# Reading a minibinder's interface with a Paenibacillus DUF4367 protein

The binder covers a surface made mostly of β-strands on its target, a DUF4367 domain-containing protein from Paenibacillus. An exposed strand edge offers backbone hydrogen bonds, while the neighbouring sheet and loops mix hydrophobic and charged side chains.

Target sequence: MLQSFFLTITLLLSNIIGTSVQDSTAIKKLEQRTDFKIYVPTVFESATNYEIKVPDSIAAKANYILINYFDDNDAYLFGVRQLKNNSIVEKEIVNLDINKGTQHSKKITQKIELKPQGEQVFLNGQKGWYIPYVGKQPTGGVLKWIEGNTYMELDTSKLPKASLIKIAESMVAVE

The 71-residue minibinder meets this surface with two helices, a strand and connecting loops.

Starting binder: NKLQKTHKKFLKIAIKYVKKFQKNPEYAELVVVLPGDATEEVKELFKEFVDTVIEKTGGPMNGIKLELKEN

This is the structural model for those sequences.
Amino acid sequence: MLQSFFLTITLLLSNIIGTSVQDSTAIKKLEQRTDFKIYVPTVFESATNYEIKVPDSIAAKANYILINYFDDNDAYLFGVRQLKNNSIVEKEIVNLDINKGTQHSKKITQKIELKPQGEQVFLNGQKGWYIPYVGKQPTGGVLKWIEGNTYMELDTSKLPKASLIKIAESMVAVE
Amino acid sequence: NKLQKTHKKFLKIAIKYVKKFQKNPEYAELVVVLPGDATEEVKELFKEFVDTVIEKTGGPMNGIKLELKEN
Repeated sequence: MLQSFFLTITLLLSNIIGTSVQDSTAIKKLEQRTDFKIYVPTVFESATNYEIKVPDSIAAKANYILINYFDDNDAYLFGVRQLKNNSIVEKEIVNLDINKGTQHSKKITQKIELKPQGEQVFLNGQKGWYIPYVGKQPTGGVLKWIEGNTYMELDTSKLPKASLIKIAESMVAVE
Repeated sequence: NKLQKTHKKFLKIAIKYVKKFQKNPEYAELVVVLPGDATEEVKELFKEFVDTVIEKTGGPMNGIKLELKEN
């Protein structure tokens, strides 16, 4: 009966002073629960609200943080997953073999590290890797890089690669 | 026809996994495996698959990878 529990913290971005201003106080408090620095963007595109997802744990330590950003229609724009570089994670792999028509699922343990996959990009002079979602229309992708000792994944379902690069280059450590 | 039936089946499975992850994210990979000799028809079907999963789930894909993996 040991199950991972998830706690979702949803915060609304105020539109009184600007279109997207994050409450760094809440994020700073969450950093006390991590063994990695948390970064936040200063470029938000058209985002007007966000939510923070962390694993719910009795031990109170979070081994990752996910911040998702939404427009004024609550449509997903992009999300940033952060965890300690070189950490060991448990990961579920689900394989769908379309030729055989078979499904296989297994859990593995894996070291989190930046691997050269997809298209190499440069972020403030350092390497990152961009993997597009390969569809018939531009549908987004994932940008991966290292910020200090933090492994970063920036996901979008609709923003172009250039927008992800700008968001990634705008990331700063919380105060 | 068999390919179309498998496509519909896997589409439902993928949508379920992505939505489950969006509600309770864990680190995960959803990998669609194509044969090394996949035809252009199969590759186009996969592109349609990817577009549909993103549209139907409409939310974060964090920790889920939708990728073509050739043998």

All structures and binding effects here are computed predictions, not experimental measurements. Each mutant is built from, and compared with, the parent sequence, meaning the best design up to that point. Changes are always in the binder.

## The loops and the strand edge

Binder Phe21 grazes target Arg81, and binder Pro60 rests on target Asn68 and Tyr76. Is complex formation favoured or disfavoured by F21L with P60L?

Prediction: Neither, so the parent sequence stays. Leu21 has no lasting contact and Leu60 only brushes target Tyr76, suggesting that the old contacts contribute little.

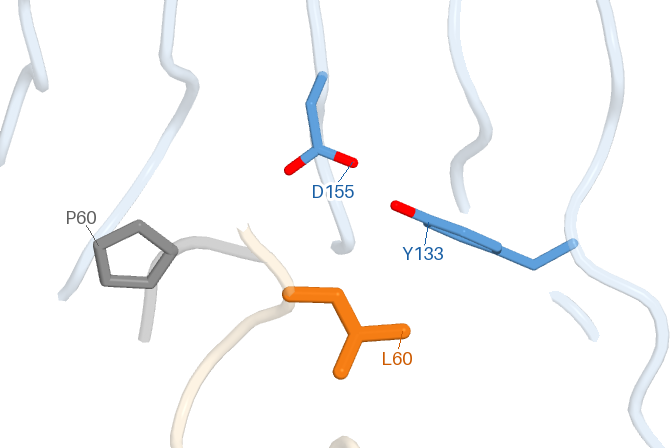
P60L near target Tyr133 and Asp155, with the old binder overlaid on the new pose, the old side chain gray, the new one orange and target residues blue. Throughout, dashed lines are the polar contacts of just the one model drawn; a bond that most other predictions lack is treated as absent in the text.

Binder Gln22, in the first helix, hydrogen-bonds through its backbone to target Lys53. Does Q22I leave binding intact?

Prediction: No, it impairs binding severely and is dropped. The bond survives, but the binder shifts and its Pro25 leaves target Lys53. A β-branched side chain may suit this helix end poorly.

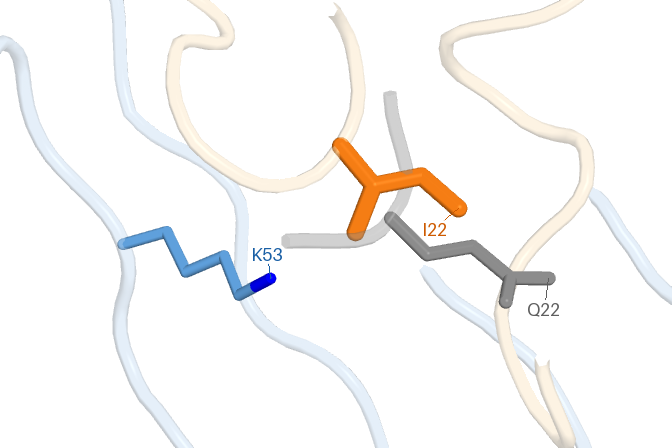
Q22I beside target Lys53.

Binder Ala28 skims target Lys91 and Glu92, binder Val32 lies against target Leu96, and binder Leu66 has no stable partner. Is the A28L, V32S, L66K mutant a gain, a loss or neutral for binding?

Prediction: A loss, so it is discarded. Leu28 reaches target Glu92 and Lys66 reaches target Val134, but Ser32 hardly meets target Leu96, and binder Val33 loses its backbone pairing with target Ile98. Serine may weaken the strand, though its effect is not isolated.

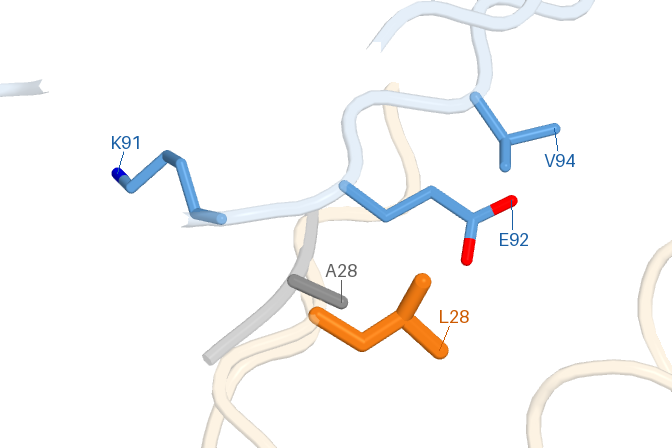
A28L near target Lys91, Glu92 and Val94.

Binder Pro60 sits on target Asn68 and Tyr76. In the same loop, Asn62 touches target Leu66 and Asp155 and hydrogen-bonds to Asn68. How do P60Q and N62P alter recognition of the target?

Prediction: Recognition improves, and this becomes the parent sequence. Gln60 takes over the bond to target Asn68 and lies against Phe70 and Tyr76, while Pro62 fits against target Leu66, Gly79 and Asp155. Glutamine's longer reach plausibly helps, but either change could contribute.

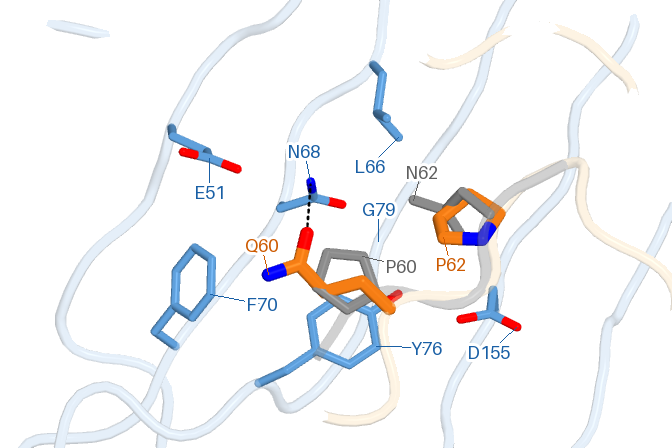
N62P and P60Q among target Leu66, Asn68, Phe70, Tyr76, Gly79 and Asp155.

## The helices and the paired strand

Binder Tyr17 leans on target Val94, binder Glu44 grazes target Lys136, and binder Lys65 has no lasting contact. Do Y17F, E44F and K65L favour or disfavour complex formation?

Prediction: They disfavour it and are dropped. Phe17 meets target Glu92 and Val94, and Phe44 meets target Lys136, but binder Gln60 loses target Asn68 and Phe70. The added hydrophobic contact apparently fails to offset losses elsewhere.

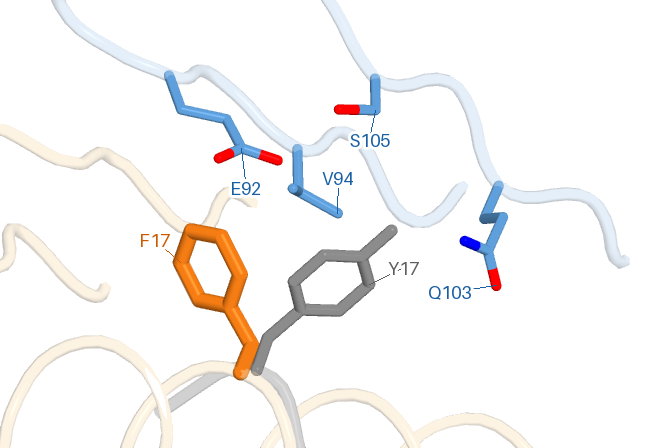
Y17F near target Glu92, Val94, Gln103 and Ser105.

Pro35, in the binder's first strand, rests against target Ile98. Does P35I leave binding intact?

Prediction: Yes, and it improves it, joining the parent sequence. Ile35 contacts target Asn95 and Asp97 and pairs its backbone with target Leu96 and Ile98. Proline lacks an amide hydrogen, so replacing it probably frees this position for strand pairing. Those backbone partners originally belong to binder Val33, implying that the strand slides by two residues.

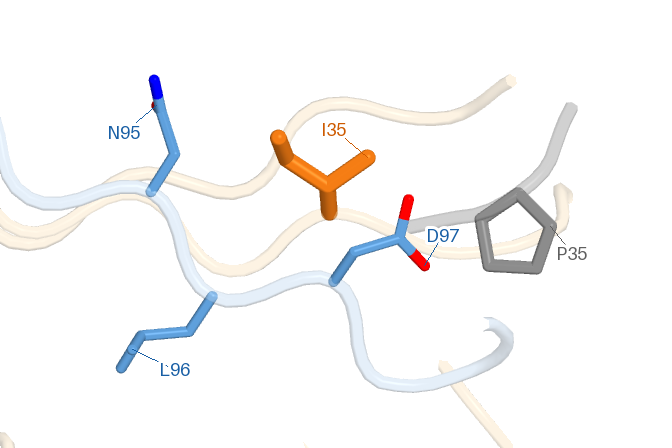
P35I beside target Asn95, Leu96 and Asp97, with the old binder overlaid on the new pose.

## The loops over the sheet

Binder Pro25 touches target Tyr64; binder Tyr27 touches target Glu90, Glu92 and Lys107; and binder Pro62 covers target Leu66, Tyr76, Gly79 and Asp155. Is the P25I, Y27S, P62N mutant a gain, a loss or neutral?

Prediction: A gain, and all three changes enter the parent sequence. Ile25 spreads across target Lys53, Val54, Tyr64 and Leu66, and Ser27's backbone bonds to target Tyr64. The restored Asn62 hydrogen-bonds with target Asn68, Val80 and Asp155. Broader packing and polar anchoring may both help.

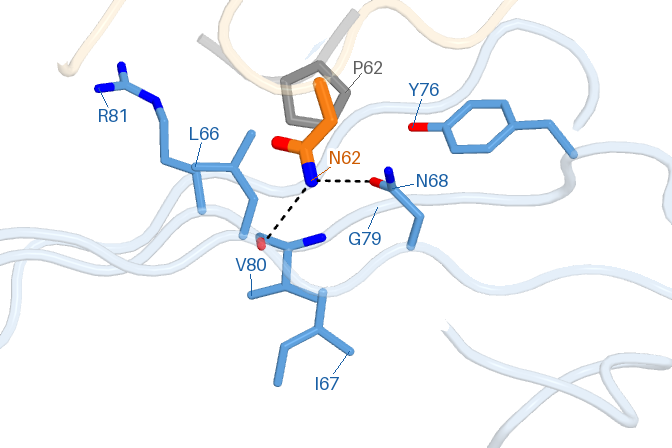
P62N among target Leu66, Asn68, Gly79 and Val80.

Binder His7 touches target Ile98, and binder Gln60 touches target Phe70 and Tyr76. Binder Ala28 nestles against target Tyr64 and Val89, its backbone bonded to Tyr64, Arg81 and Glu90. How do H7A, A28Q and Q60P alter recognition?

Prediction: Recognition worsens, and the parent sequence stays. Ala7 keeps its contact, but Gln28 loses the bonds to target Tyr64 and Arg81, and Pro60 misses target Phe70. Crowding at position 28 or shorter reach at 60 could be responsible.

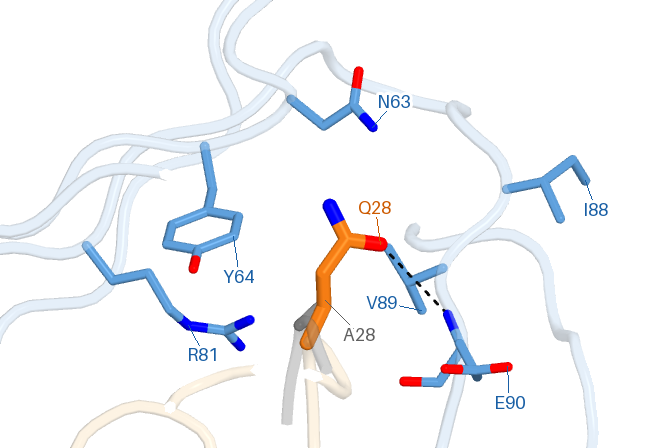
A28Q among target Tyr64, Arg81, Val89 and Glu90.

Binder Lys23 brushes target Lys53, binder Ser27 engages target Tyr64 and Lys91, and binder Ile35 runs along target Asn95 to Ile98. Is complex formation favoured or disfavoured by K23R, S27T and I35F?

Prediction: Neither, and none is kept. Arg23 stays peripheral, Thr27 adds target Glu90 and Lys107, and Phe35 preserves isoleucine's contacts. This fits the idea that position 35 works mainly through its backbone.

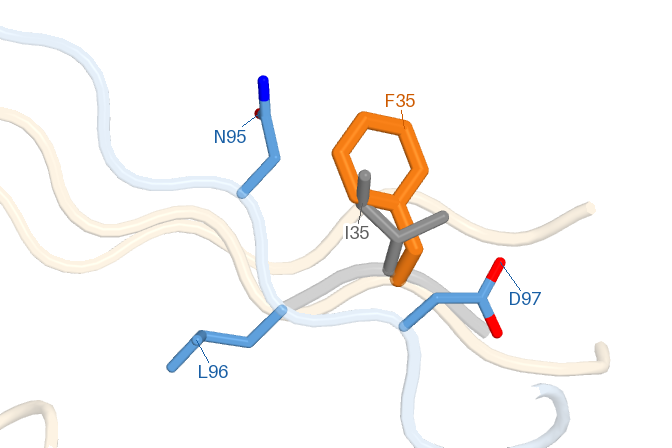
I35F beside target Asn95, Leu96 and Asp97.

Binder Ile25 covers target Lys53, Val54, Tyr64 and Leu66, while binder Asn62 bonds with target Asn68, Val80 and Asp155. Do I25L and N62H leave binding intact?

Prediction: No, they impair it and are discarded. Leu25 reaches target Pro55 but leaves Val54 and Leu66. His62 keeps the bond to target Asn68 but loses those to Val80 and Asp155. Shape seems to matter at one or both sites.

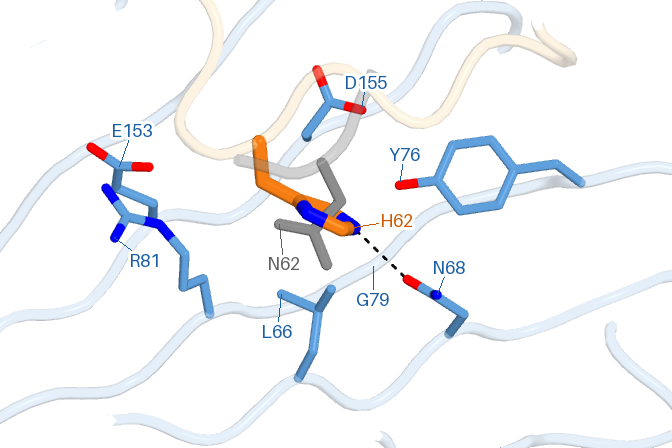
N62H among target Leu66, Asn68, Gly79, Arg81 and Asp155.

## The strand pairing and its flanks

Binder Ala28 tucks against target Tyr64 and Val89, and binder Val31 and Val33 pair along target Glu92, Val94 and Leu96. Is the A28G, V31T, V33I mutant a gain, a loss or neutral?

Prediction: A large loss, so it is dropped. The binder cannot be placed reliably, leaving no contacts to explain the result. Glycine might loosen the entry to the strand.

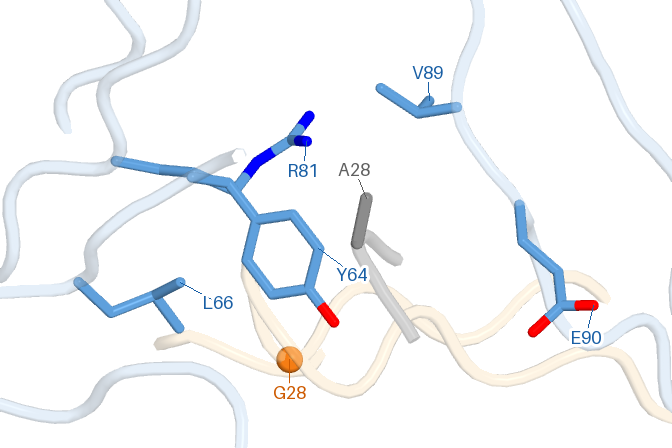
A28G near target Tyr64, Arg81, Val89 and Glu90, with the mutant overlaid on the earlier pose.

Binder Ala14 grazes target Leu96, binder Asp37 bonds to target Asn99, and binder Met61 engages target Tyr133 and Asp155. How do A14V, D37Y and M61L alter recognition?

Prediction: Recognition is essentially unchanged, and the parent sequence stays. Val14 remains marginal, Tyr37 loses the side-chain bond to target Asn99, and Leu61 keeps only target Tyr133. The lost bonds appear dispensable here.

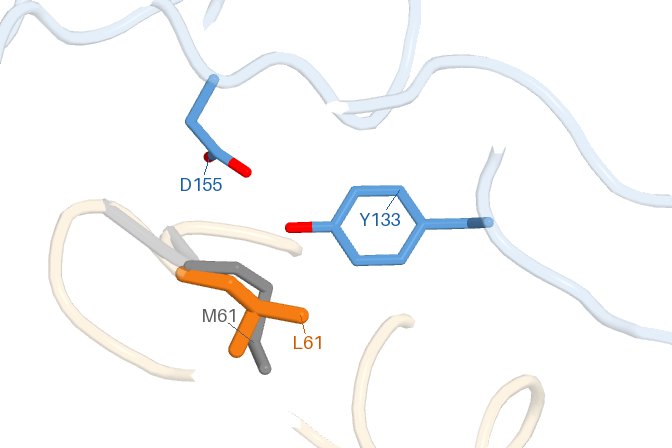
M61L beside target Tyr133 and Asp155.

Binder Leu30 lies on target Glu92, binder Lys47 on target Val134 and Gly135, and binder Asn62 bonds with target Asn68, Val80 and Asp155. Do L30D, K47L and N62R favour or disfavour complex formation?

Prediction: They disfavour it and are dropped. Leu47 retains its neighbours and Asp30 bonds to target Glu92's backbone, but Arg62 keeps only target Leu66. Arginine is probably too long for this site, and aspartate may also weaken the strand.

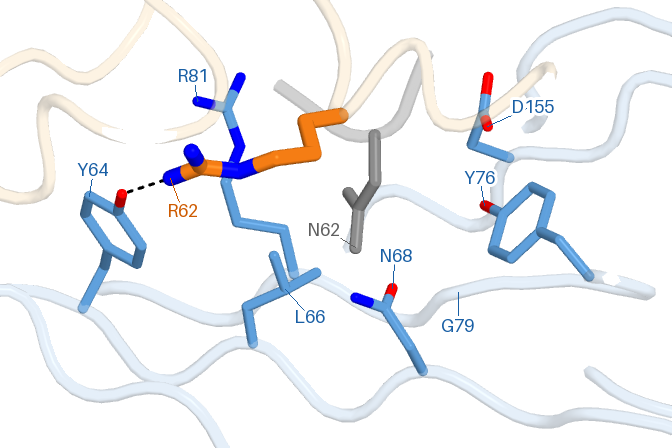
N62R among target Leu66, Asn68, Gly79, Arg81 and Asp155.

Binder Ile13 touches target Gln103, binder Glu26 skims target Tyr64, Glu90 and Lys107, and binder Asp51 engages target Gly135 and Lys136. Do I13Q, E26N and D51Q leave binding intact?

Prediction: Yes, essentially untouched, and the parent sequence stays. Gln13 still meets target Gln103, Asn26 remains peripheral, and Gln51 keeps the bond to target Lys136's backbone. Neither negative charge seems necessary.

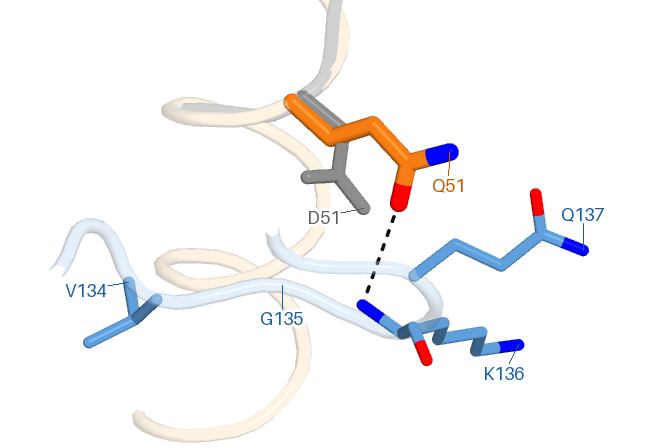
D51Q beside target Val134, Gly135, Lys136 and Gln137.

Binder Val31 pairs with target Glu92 and Val94, its side chain against Ile93. Is V31T alone a gain, a loss or neutral?

Prediction: Neutral, and it is not kept. Thr31 loses target Ile93 but preserves the pairing. The earlier large loss with V31T therefore probably involves A28G, V33I or the combination.

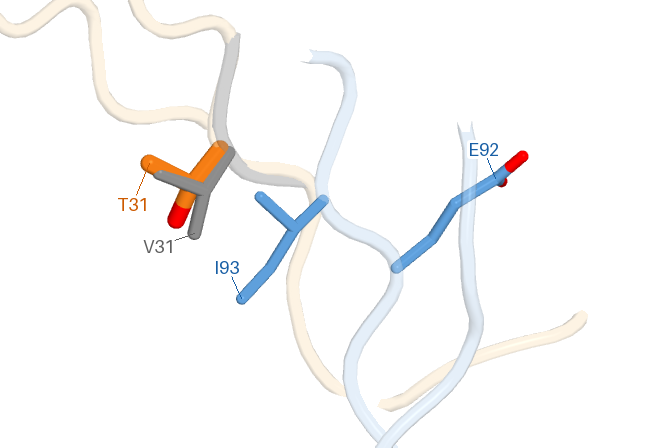
V31T beside target Glu92 and Ile93.

Binder Lys23 brushes target Lys53, binder Val31 sits against target Ile93, and binder Gln60 spans target Phe70 and Tyr76. How do K23Y, V31L and Q60M alter recognition?

Prediction: Recognition is about the same, so the parent sequence stays. Tyr23's backbone bonds to target Lys53, Leu31 stays paired, and Met60 covers target Asn68, Phe70 and Tyr76. Reach may matter more than polarity at position 60.

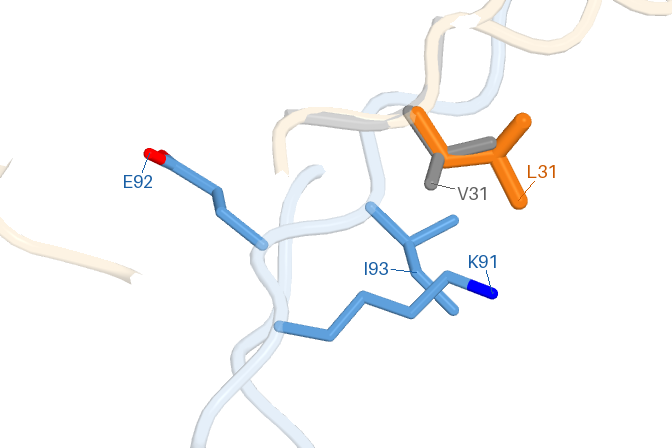
V31L beside target Lys91, Glu92 and Ile93.

Binder Leu30 rests on target Glu92, binder Val33 pairs with target Val94 and Leu96, and binder Phe46 has no stable target partner. Is complex formation favoured or disfavoured by L30Y, V33I and F46H?

Prediction: Strongly disfavoured, and the mutant is discarded. The binder moves, leaving Tyr30 grazing target Thr10 and Ile33 grazing target Phe6 and Leu7. His46 might disturb the binder's own fold. V33I again accompanies a large loss, though it is not tested alone.

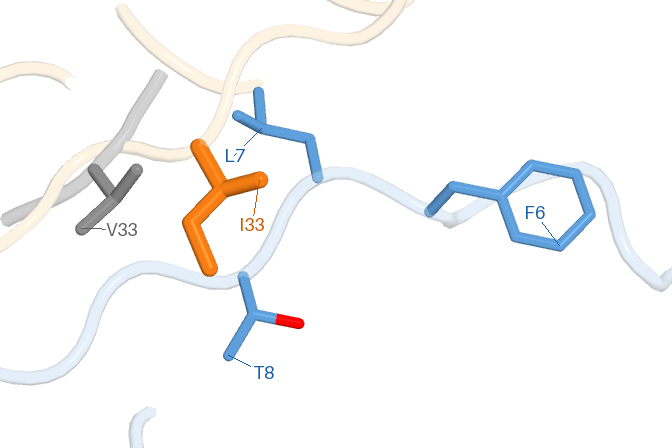
V33I near target Phe6, Leu7 and Thr8, with the old binder overlaid on the new pose.

Binder Ile25 covers target Lys53, Val54, Tyr64 and Leu66; binder Asn62 bonds with target Asn68, Val80 and Asp155; and binder Gly63 skims target Leu66 and Arg81. Do I25Y, N62Y and G63L leave binding intact?

Prediction: No, they impair it severely and are dropped. Tyr25 loses target Val54 and Leu66, Tyr62 merely brushes target Tyr133, and Leu63 finds no lasting partner. Added bulk, or the loss of glycine's flexibility, probably unseats the loop around position 62.

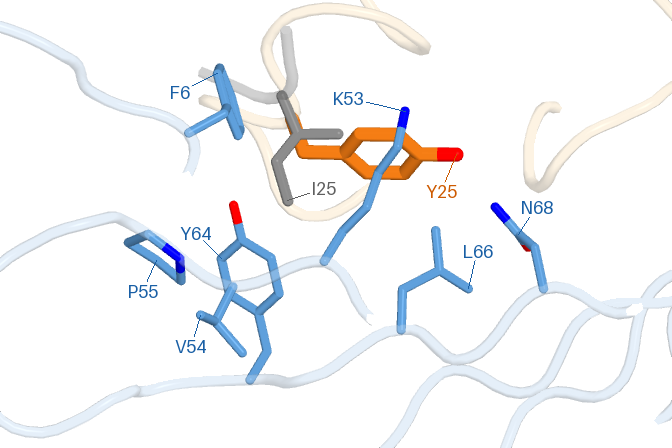
I25Y among target Lys53, Val54, Tyr64 and Leu66.

## The whole interface

The best design carries P25I, Y27S, P35I and P60Q and is predicted to bind far better than the start, with a confidently modelled interface.

Final binder: NKLQKTHKKFLKIAIKYVKKFQKNIESAELVVVLIGDATEEVKELFKEFVDTVIEKTGGQMNGIKLELKEN

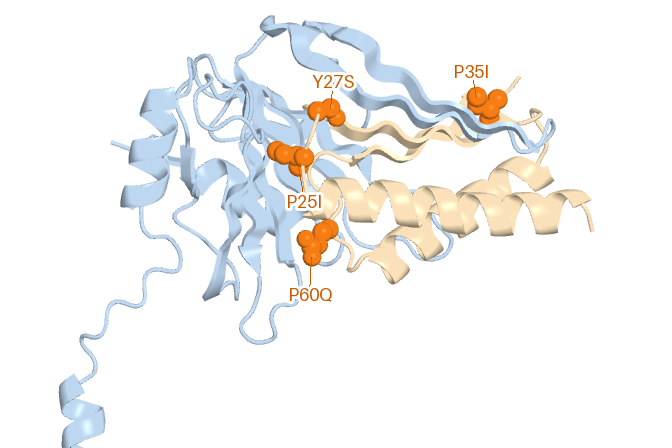
The final complex, with the target pale blue, the binder pale orange and side chains that differ from the start as orange spheres.

The predictions favour a binder whose positions 28 to 35 pair, backbone to backbone, along target Glu90 to Ile98. Position 35 seems to need a free backbone amide, as in isoleucine or phenylalanine, while position 31 accepts valine, threonine or leucine. Alongside, binder Phe10 and Tyr17 cover target Val94, Leu96 and Ile98, and the second helix rests on target Tyr133 to Lys136.

In the loops, where the evidence comes from combined changes, the predictions favour isoleucine at 25, a small hydroxyl side chain at 27, alanine at 28, and glutamine or methionine at 60 to reach target Phe70. Position 62 suits compact asparagine or proline.

They disfavour isoleucine at 22 and, less certainly, bulky residues at 62 and 63, glycine or larger side chains at 28, and the tested replacements for binder Leu30, Val32 and Val33.